The target is a hydrolase from Reyvirus, or possibly a single domain of that protein. The site considered here is a largely helical stretch of its surface, bordered by strands and loops, where aromatic side chains lie among charged and polar ones.

The target sequence is: MLYDITHKRATGETVTPYLLLTRDDAGRQLRHIAWTYDDGGWSTSLSEDGTVLFAVLSRSGEHLTTEYRIVAHS

The binder is an antibody Fv, with each chain numbered sequentially rather than by an antibody scheme, and it starts as: VH: EVKLEESGGGLVQPGGSMKLSCAASGFTFSKKRMNWVRQSPEKGLEWVAEISTKKYEGAIYYAESVKERFTILRDDSKSSVYLQMNSLRAEDTGIYYCSRLASALSQSGEKGMDVWGAGTTVTVSS VL: DIQMTQSPTSLSASVGETVTITCRTSENVIIFLTWYQQKQGKSPQVLVYNVDTLADGVPSRFSGSGSGTQYSLKINSLQPEDFGTYYCQHILSVPLTFGGGTKLEIK

Structure prediction before any mutation:
Amino acid sequence: MLYDITHKRATGETVTPYLLLTRDDAGRQLRHIAWTYDDGGWSTSLSEDGTVLFAVLSRSGEHLTTEYRIVAHS
Amino acid sequence: EVKLEESGGGLVQPGGSMKLSCAASGFTFSKKRMNWVRQSPEKGLEWVAEISTKKYEGAIYYAESVKERFTILRDDSKSSVYLQMNSLRAEDTGIYYCSRLASALSQSGEKGMDVWGAGTTVTVSS
Amino acid sequence: DIQMTQSPTSLSASVGETVTITCRTSENVIIFLTWYQQKQGKSPQVLVYNVDTLADGVPSRFSGSGSGTQYSLKINSLQPEDFGTYYCQHILSVPLTFGGGTKLEIK
């Protein structure tokens, strides 16, 4: 079974920038994204099963949130 | 002085193996993600591999074109990163750079690959 | 994978001219967009990071801009030392893809 990673942008728009990954590769990609956001100063959390990343940046009157999610490729 | 020095390149036949080394100095090596990037006239700059810090469990990532043939390793006690290349192909020919990926501050984001070595040339030719 | 499309592939310009190099991305890379300058025979050097922030020592005639999926590097009043090849890159996710490069040559 192959997987995609969806990205829900802070604007609410959802796109699918990563397609046709094995579950292991999807997990590794999601963790890399998480660490990039962490290095960028965002507060990050991964779901317990490692399939959903939430990232939040709060600064000077702004509150940005974004989500990445591993989903089965249909 | 922040510095990266690659070594180990040279001429190799297709199917052969080669190990590249990169020695770092002037910064806290164990806290930086390290990368290999190669360059050829045909493809320009092409990311090859990344190895994370202990903070991120030493996670390793490869470009699809080199996956299962190349191995990236780091030795924090020697401030060094390595690239073991097996089953080499003509398309692996190029200049190989090591680079560090700079940490970002919260408001400024990532600084990119801010330090590069001078590169070491790998030629895969029959 | 996030694709990076850089244009133009090559560009001829005279000293004193203003040029713009464009990088389009298949995904919003937010602040994770970097520009590099590479002079002939040298390794790349960071020019602009975080879309619009100049690296230390980079002259103010360089500027970066963009958002979403389109980014630009502008060079005002070209100098002889500005000729070389320019690359964009995102560092959001693996692969850490580079644009194809723009070779800037003296006319």

All structures and outcomes described here are computed predictions, and none is an experimental measurement. Each variant is built on the current lead, the best design up to that point, and is compared with it. The starting design, which the model cannot place on the target with confidence, is the first lead.

The first variant carries light-chain S93N, which exchanges a small hydroxyl side chain in CDR-L3 for a longer amide. Without a dependable starting pose, no contacts can be assigned to the serine. Predicted binding is weaker, and the serine stays. The variant has no reliable pose either, so there is no structural basis for explaining the difference.

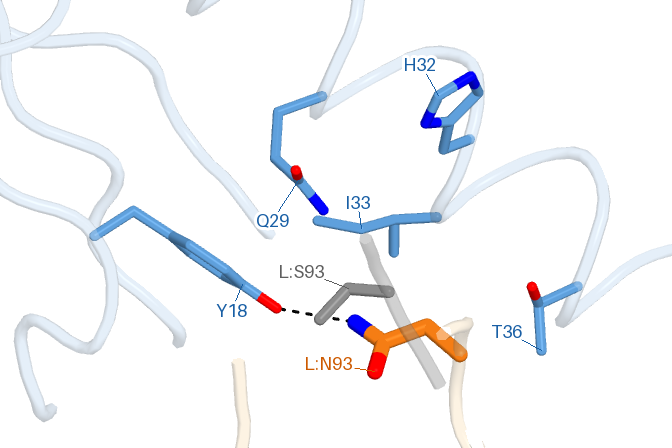
Light-chain S93N is shown beside target Y18, Q29, H32, I33 and T36, with the old side chain in gray, the new one in orange and the target's residues in blue. Only one of the repeated predictions is pictured each time, with dashes for its possible hydrogen bonds; the text counts only contacts that most of the models share.

Heavy-chain L105Q replaces a leucine in CDR-H3, likewise without assignable contacts, with a polar residue of similar size. Predicted binding becomes much stronger, and this variant is now the current lead. A defined complex emerges, in which the glutamine hydrogen-bonds to the backbone of target D38 and lies against target D39. An amide probably suits this acidic end of the helical stretch because it can donate hydrogen bonds, which the leucine side chain cannot.

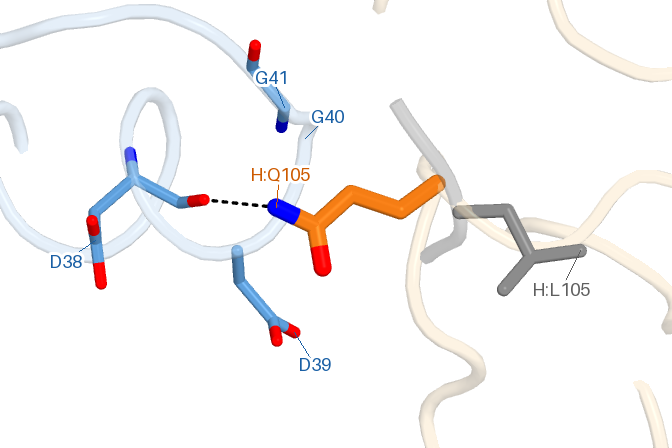
Heavy-chain L105Q is drawn with target D38, D39, G40 and G41.

The next variant combines heavy-chain L101F with light-chain S93Y, introducing an aromatic ring into each CDR3. In the current lead, heavy-chain L101 makes no consistent contact with the target, while light-chain S93 hydrogen-bonds to target Q29 and H32. The pair gives much weaker predicted binding and is discarded. The model no longer settles on a pose. Losing the serine's hydrogen bonds is a plausible cause, but this variant alone cannot separate the edits.

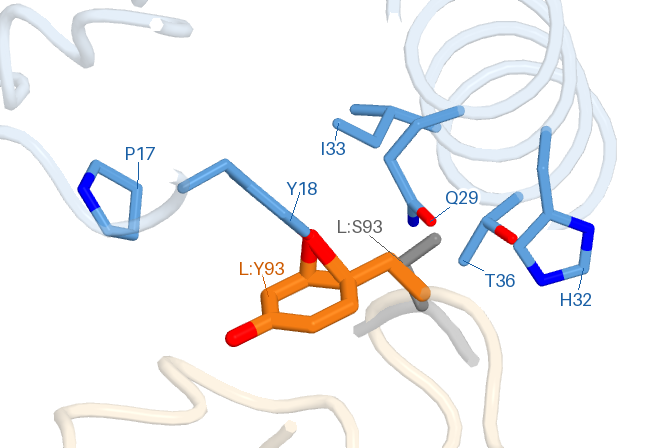
Light-chain S93Y appears among target P17, Y18, Q29, H32, I33 and T36.

Heavy-chain R33A shortens a CDR-H1 arginine that rests against target D39 and forms a salt bridge with it. Predicted binding is far weaker, so the arginine is retained. The placement of the antibody becomes uncertain. Alanine has neither the reach nor the charge to engage the aspartate, which suggests that this ion pair helps anchor the complex.

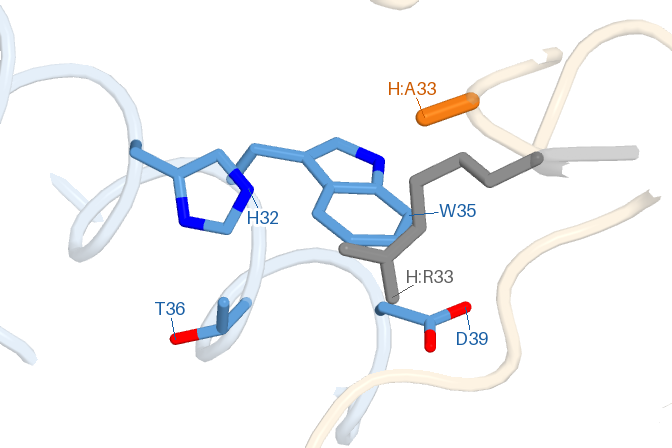
Heavy-chain R33A is shown with target H32, W35, T36 and D39.

Light-chain S93Y is then made alone, again replacing the serine that hydrogen-bonds to target Q29 and H32. Once more, predicted binding is much weaker. No dependable pose remains, so the tyrosine is sufficient to disrupt this lead without heavy-chain L101F. Its hydroxyl sits at the far end of a large ring and probably cannot reproduce the short-range bonds of serine.

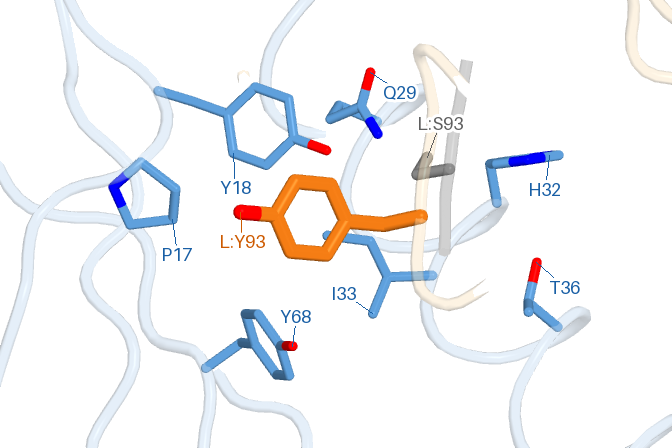
Light-chain S93Y is viewed against target P17, Y18, Q29, H32, I33, T36 and Y68.

In CDR-H2, heavy-chain K55F puts an aromatic ring in place of a lysine that forms a salt bridge with target D38. The result is far weaker predicted binding, and the lead is unchanged. The variant cannot be positioned reliably. Phenylalanine offers nothing to complement a carboxylate, and together with heavy-chain R33A this suggests that the adjacent target aspartates each need a positive partner.

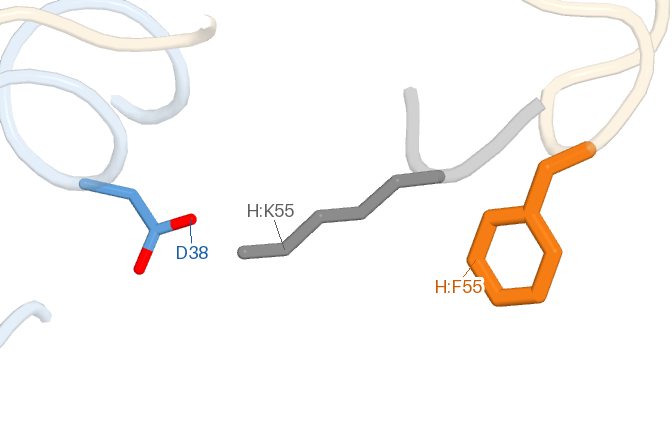
Heavy-chain K55F is shown near target D38, with the variant laid onto the earlier design's pose.

Light-chain V94P alters a CDR-L3 valine that lies against target H32 and hydrogen-bonds through its backbone to target Q29. Predicted binding weakens sharply, and the edit is dropped. The model again finds no convincing arrangement. Proline lacks a backbone amide hydrogen and restricts the shape of the loop, and either property could disturb the bond to the target glutamine.

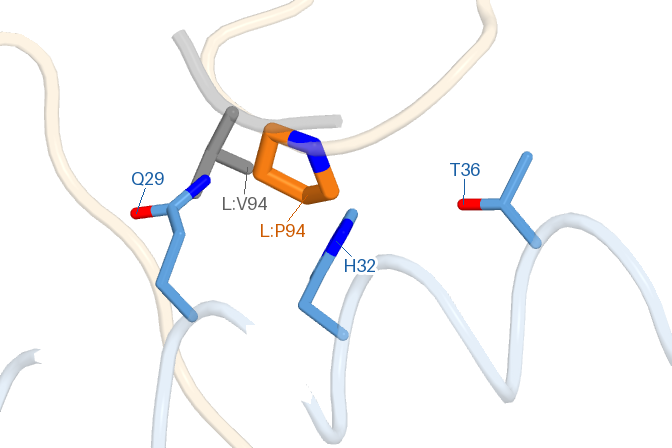
Light-chain V94P, laid onto the earlier design's pose, is drawn with target Q29, H32 and T36.

Light-chain V94A trims the same valine, with its contacts to target Q29 and H32, to a methyl group. Here predicted binding is stronger, and the variant becomes the current lead. The alanine backbone hydrogen-bonds to both target residues. Nearby, light-chain L92 gains contact with target I33, while light-chain S93 adds a backbone hydrogen bond to target Y18 and settles against target H32. In this setting the smaller side chain may let the loop sit closer while preserving the backbone chemistry that proline removes.

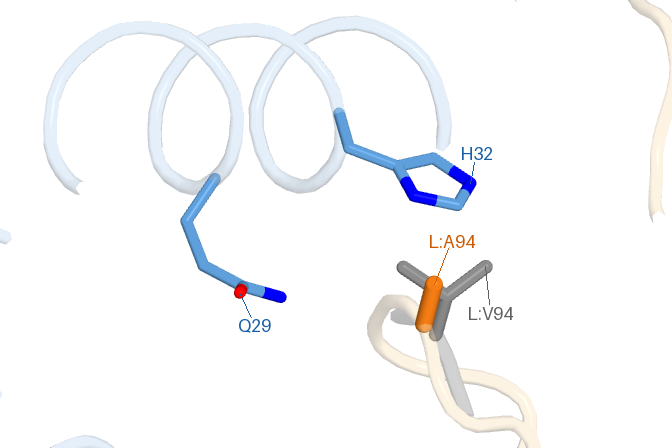
Light-chain V94A is shown beside target Q29 and H32.

Light-chain S93Y is tested on this new background, where the serine hydrogen-bonds to target Q29 and H32, bonds through its backbone to target Y18, and fits against target H32 and I33. Predicted binding is again much weaker, and the serine is kept. The pose becomes unreliable. Shrinking the neighboring residue apparently does not help the tyrosine while the serine is so closely engaged with the target helix.

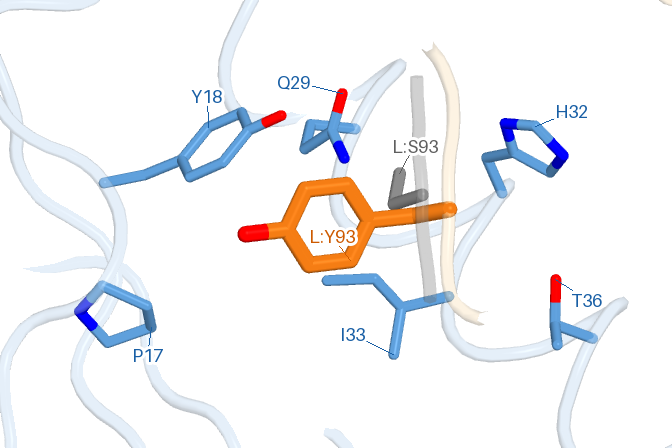
Light-chain S93Y is drawn with target P17, Y18, Q29, H32, I33 and T36.

Light-chain I30E/L96I adds a negative charge to CDR-L1 and changes the branching of a side chain in CDR-L3. Neither original residue touches the target consistently in the current lead. The combination makes predicted binding far weaker and is not adopted. The glutamate nevertheless finds partners, hydrogen-bonding to and resting against target H7 and forming a salt bridge with target R9. Light-chain S93 also gains a hydrogen bond to target Y18, while the new isoleucine remains unengaged. However, heavy-chain Y61 loses its hydrogen bond to the backbone of target R28, and light-chain I2 and E27 lose contact with target P17 and T16, respectively. The antibody may shift at a cost that outweighs the new ion pair, although neither edit can be blamed individually.

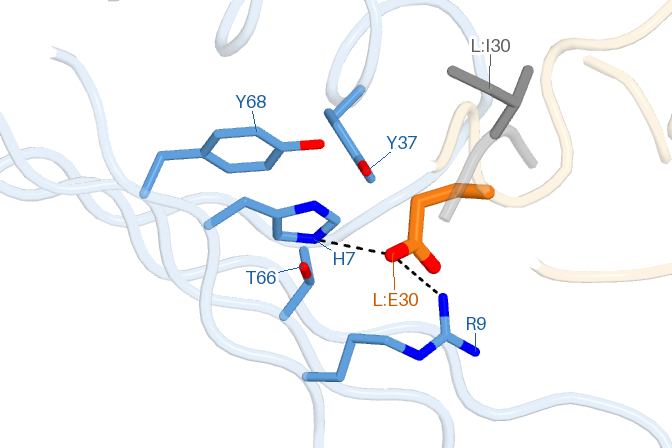
Light-chain I30E is shown with target H7, R9, Y37, T66 and Y68, with the old binder laid onto the new pose.

Heavy-chain S52Q is next paired with light-chain A94V, which restores the original valine. The CDR-H2 serine has no regular target contact, whereas the alanine backbone bonds to target Q29 and H32. Predicted binding is stronger, and both edits pass into the current lead. The glutamine only grazes target H32, and the valine resumes its backbone bond to target Q29 and its contact with target H32. Light-chain L92 gains a backbone hydrogen bond to target H32, and light-chain S93 gains a hydrogen bond to target Y18. Meanwhile, heavy-chain S103 and A104 lose their hydrogen bonds to target D39, and the latter also leaves target G40. This design differs from the earlier valine-bearing lead only by heavy-chain S52Q, so the glutamine is the likely source of the gain. Its own faint contact does not explain the effect, which may be indirect.

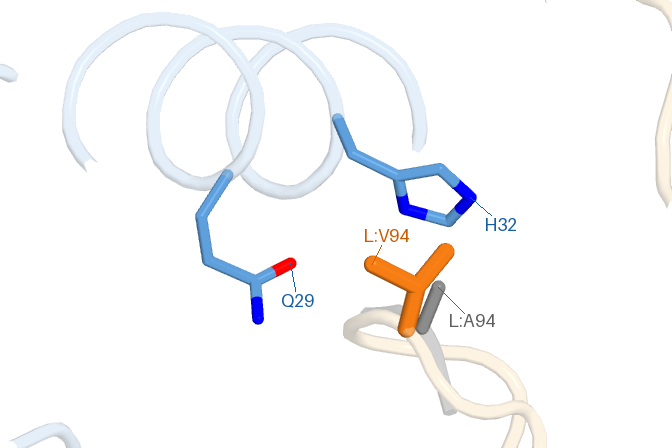
Light-chain A94V appears next to target Q29 and H32.

Another variant joins heavy-chain A104S, in CDR-H3, to light-chain S93Y. The alanine now has no stable target contact, and the serine hydrogen-bonds to target Y18 and lies against target Y18 and I33. Predicted binding is essentially unchanged, so the current lead stands. The new heavy-chain serine brushes target G40, and the tyrosine fits against target L19, Q29 and I33. Light-chain E27 gains a hydrogen bond to the backbone of target Y18, but light-chain I2 loses contact with that residue, and heavy-chain E110 disengages from target D39 and G40. Tyrosine may be tolerated here because the serine it replaces no longer bonds to target Q29 and H32, though compensation by heavy-chain A104S cannot be excluded.

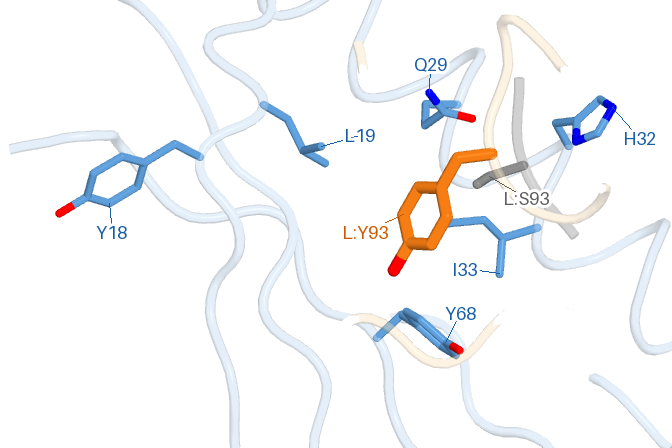
Light-chain S93Y is shown among target Y18, L19, Q29, H32, I33 and Y68.

Light-chain F32L/L96G reduces two hydrophobic side chains. The CDR-L1 phenylalanine rests on target T36 and Y37, while the CDR-L3 leucine only skims target H32. With both edits, predicted binding is much weaker, and neither is kept. The model cannot dock the variant with confidence. Leucine may cover the target tyrosine less well than a flat ring does, and glycine may loosen CDR-L3, but their contributions are not separable.

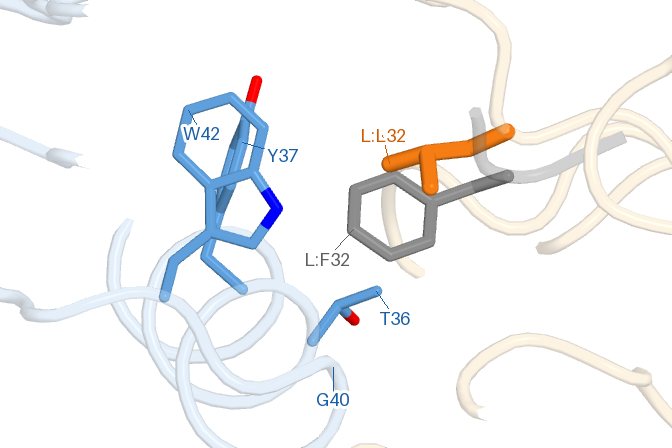
Light-chain F32L is drawn with target T36, Y37, G40 and W42, with the variant laid onto the earlier design's pose.

Heavy-chain Y56S is combined with light-chain I91H. The CDR-H2 tyrosine lies across target W35, D38 and D39, hydrogen-bonding to target D38 and to the backbone of target D39. The CDR-L3 isoleucine makes only marginal contact with target H32 and T36. Predicted binding proves far weaker, leaving the lead as it is. No well-defined pose survives. Serine probably cannot replace the tyrosine's reach and surface, but the polar histidine could also disturb the light-chain loop, so the cause remains unresolved.

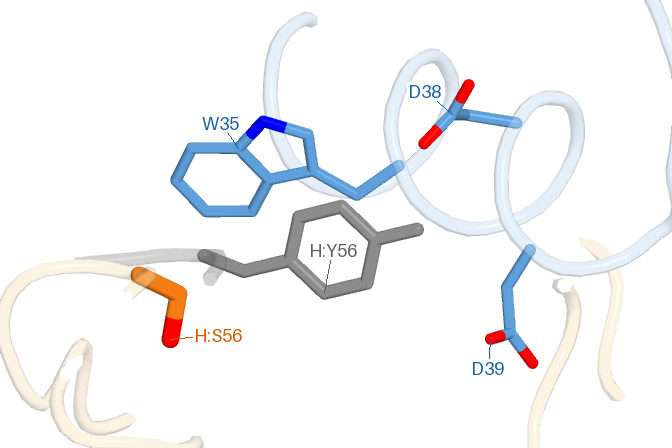
Heavy-chain Y56S is shown against target W35, D38 and D39, with the variant laid onto the earlier design's pose.

Light-chain I31Q substitutes a polar side chain for a CDR-L1 isoleucine that lightly touches target W42. This gives much weaker predicted binding, and the isoleucine stays. The complex can no longer be modelled reliably. So slight a contact does not account for the loss, and the isoleucine may instead help shape the loop that presents its neighbors to the target.

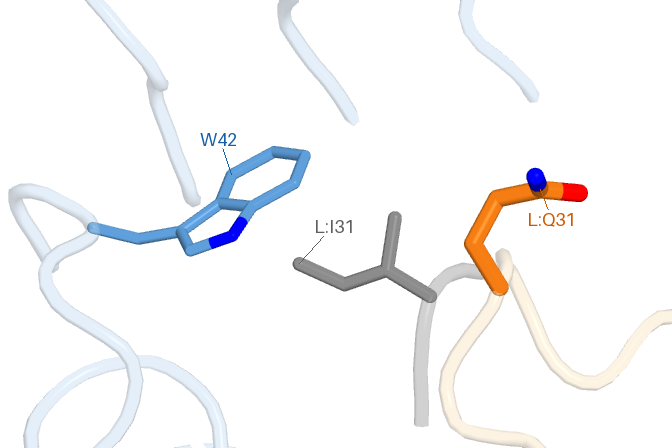
Light-chain I31Q, laid onto the earlier design's pose, is drawn beside target W42.

The best design overall carries heavy-chain S52Q/L105Q, with the light chain back at its starting sequence. Its predicted binding is much stronger than that of the starting design, and its interface is modelled with confidence. Neither glutamine is among its principal contacts, which suggests that they help the other residues settle onto the target.

Its sequence is: VH: EVKLEESGGGLVQPGGSMKLSCAASGFTFSKKRMNWVRQSPEKGLEWVAEIQTKKYEGAIYYAESVKERFTILRDDSKSSVYLQMNSLRAEDTGIYYCSRLASAQSQSGEKGMDVWGAGTTVTVSS VL: DIQMTQSPTSLSASVGETVTITCRTSENVIIFLTWYQQKQGKSPQVLVYNVDTLADGVPSRFSGSGSGTQYSLKINSLQPEDFGTYYCQHILSVPLTFGGGTKLEIK

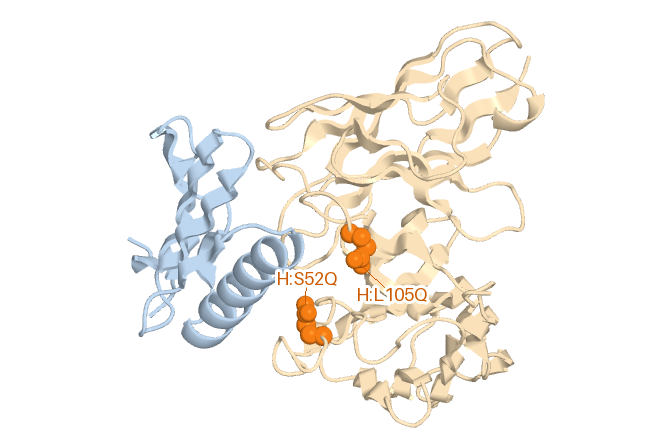
The whole final complex is shown with the target in pale blue, the binder in pale orange and the side chains that differ from the start as orange spheres.

The predictions favor a binder that meets target D38 and D39 with positive side chains, here heavy-chain K55 and R33, and that carries glutamine at heavy-chain positions 52 and 105. They also favor keeping aromatic residues along the helical stretch, with heavy-chain Y56 over target W35 and the aspartates, and light-chain F32 over target T36 and Y37, although both are tested only in paired edits. Untested contacts in the best model include heavy-chain E50 with target H32, heavy-chain Y61 with target R28 and H32, and light-chain E27 with target H7 and R9.

On the light-chain side, the predictions favor isoleucines at positions 30 and 31, near target W42, with firmer evidence for position 31. CDR-L3 should be free to hydrogen-bond through its backbone to target Q29, H32 and T36, with serine at position 93 and valine or alanine at position 94. The changes to avoid are removing either positive charge, placing proline at light-chain position 94, and putting tyrosine at light-chain position 93 while the serine there bonds to target Q29 and H32. A new salt bridge at the edge of the site is no assurance of stronger predicted binding when established contacts are lost alongside it.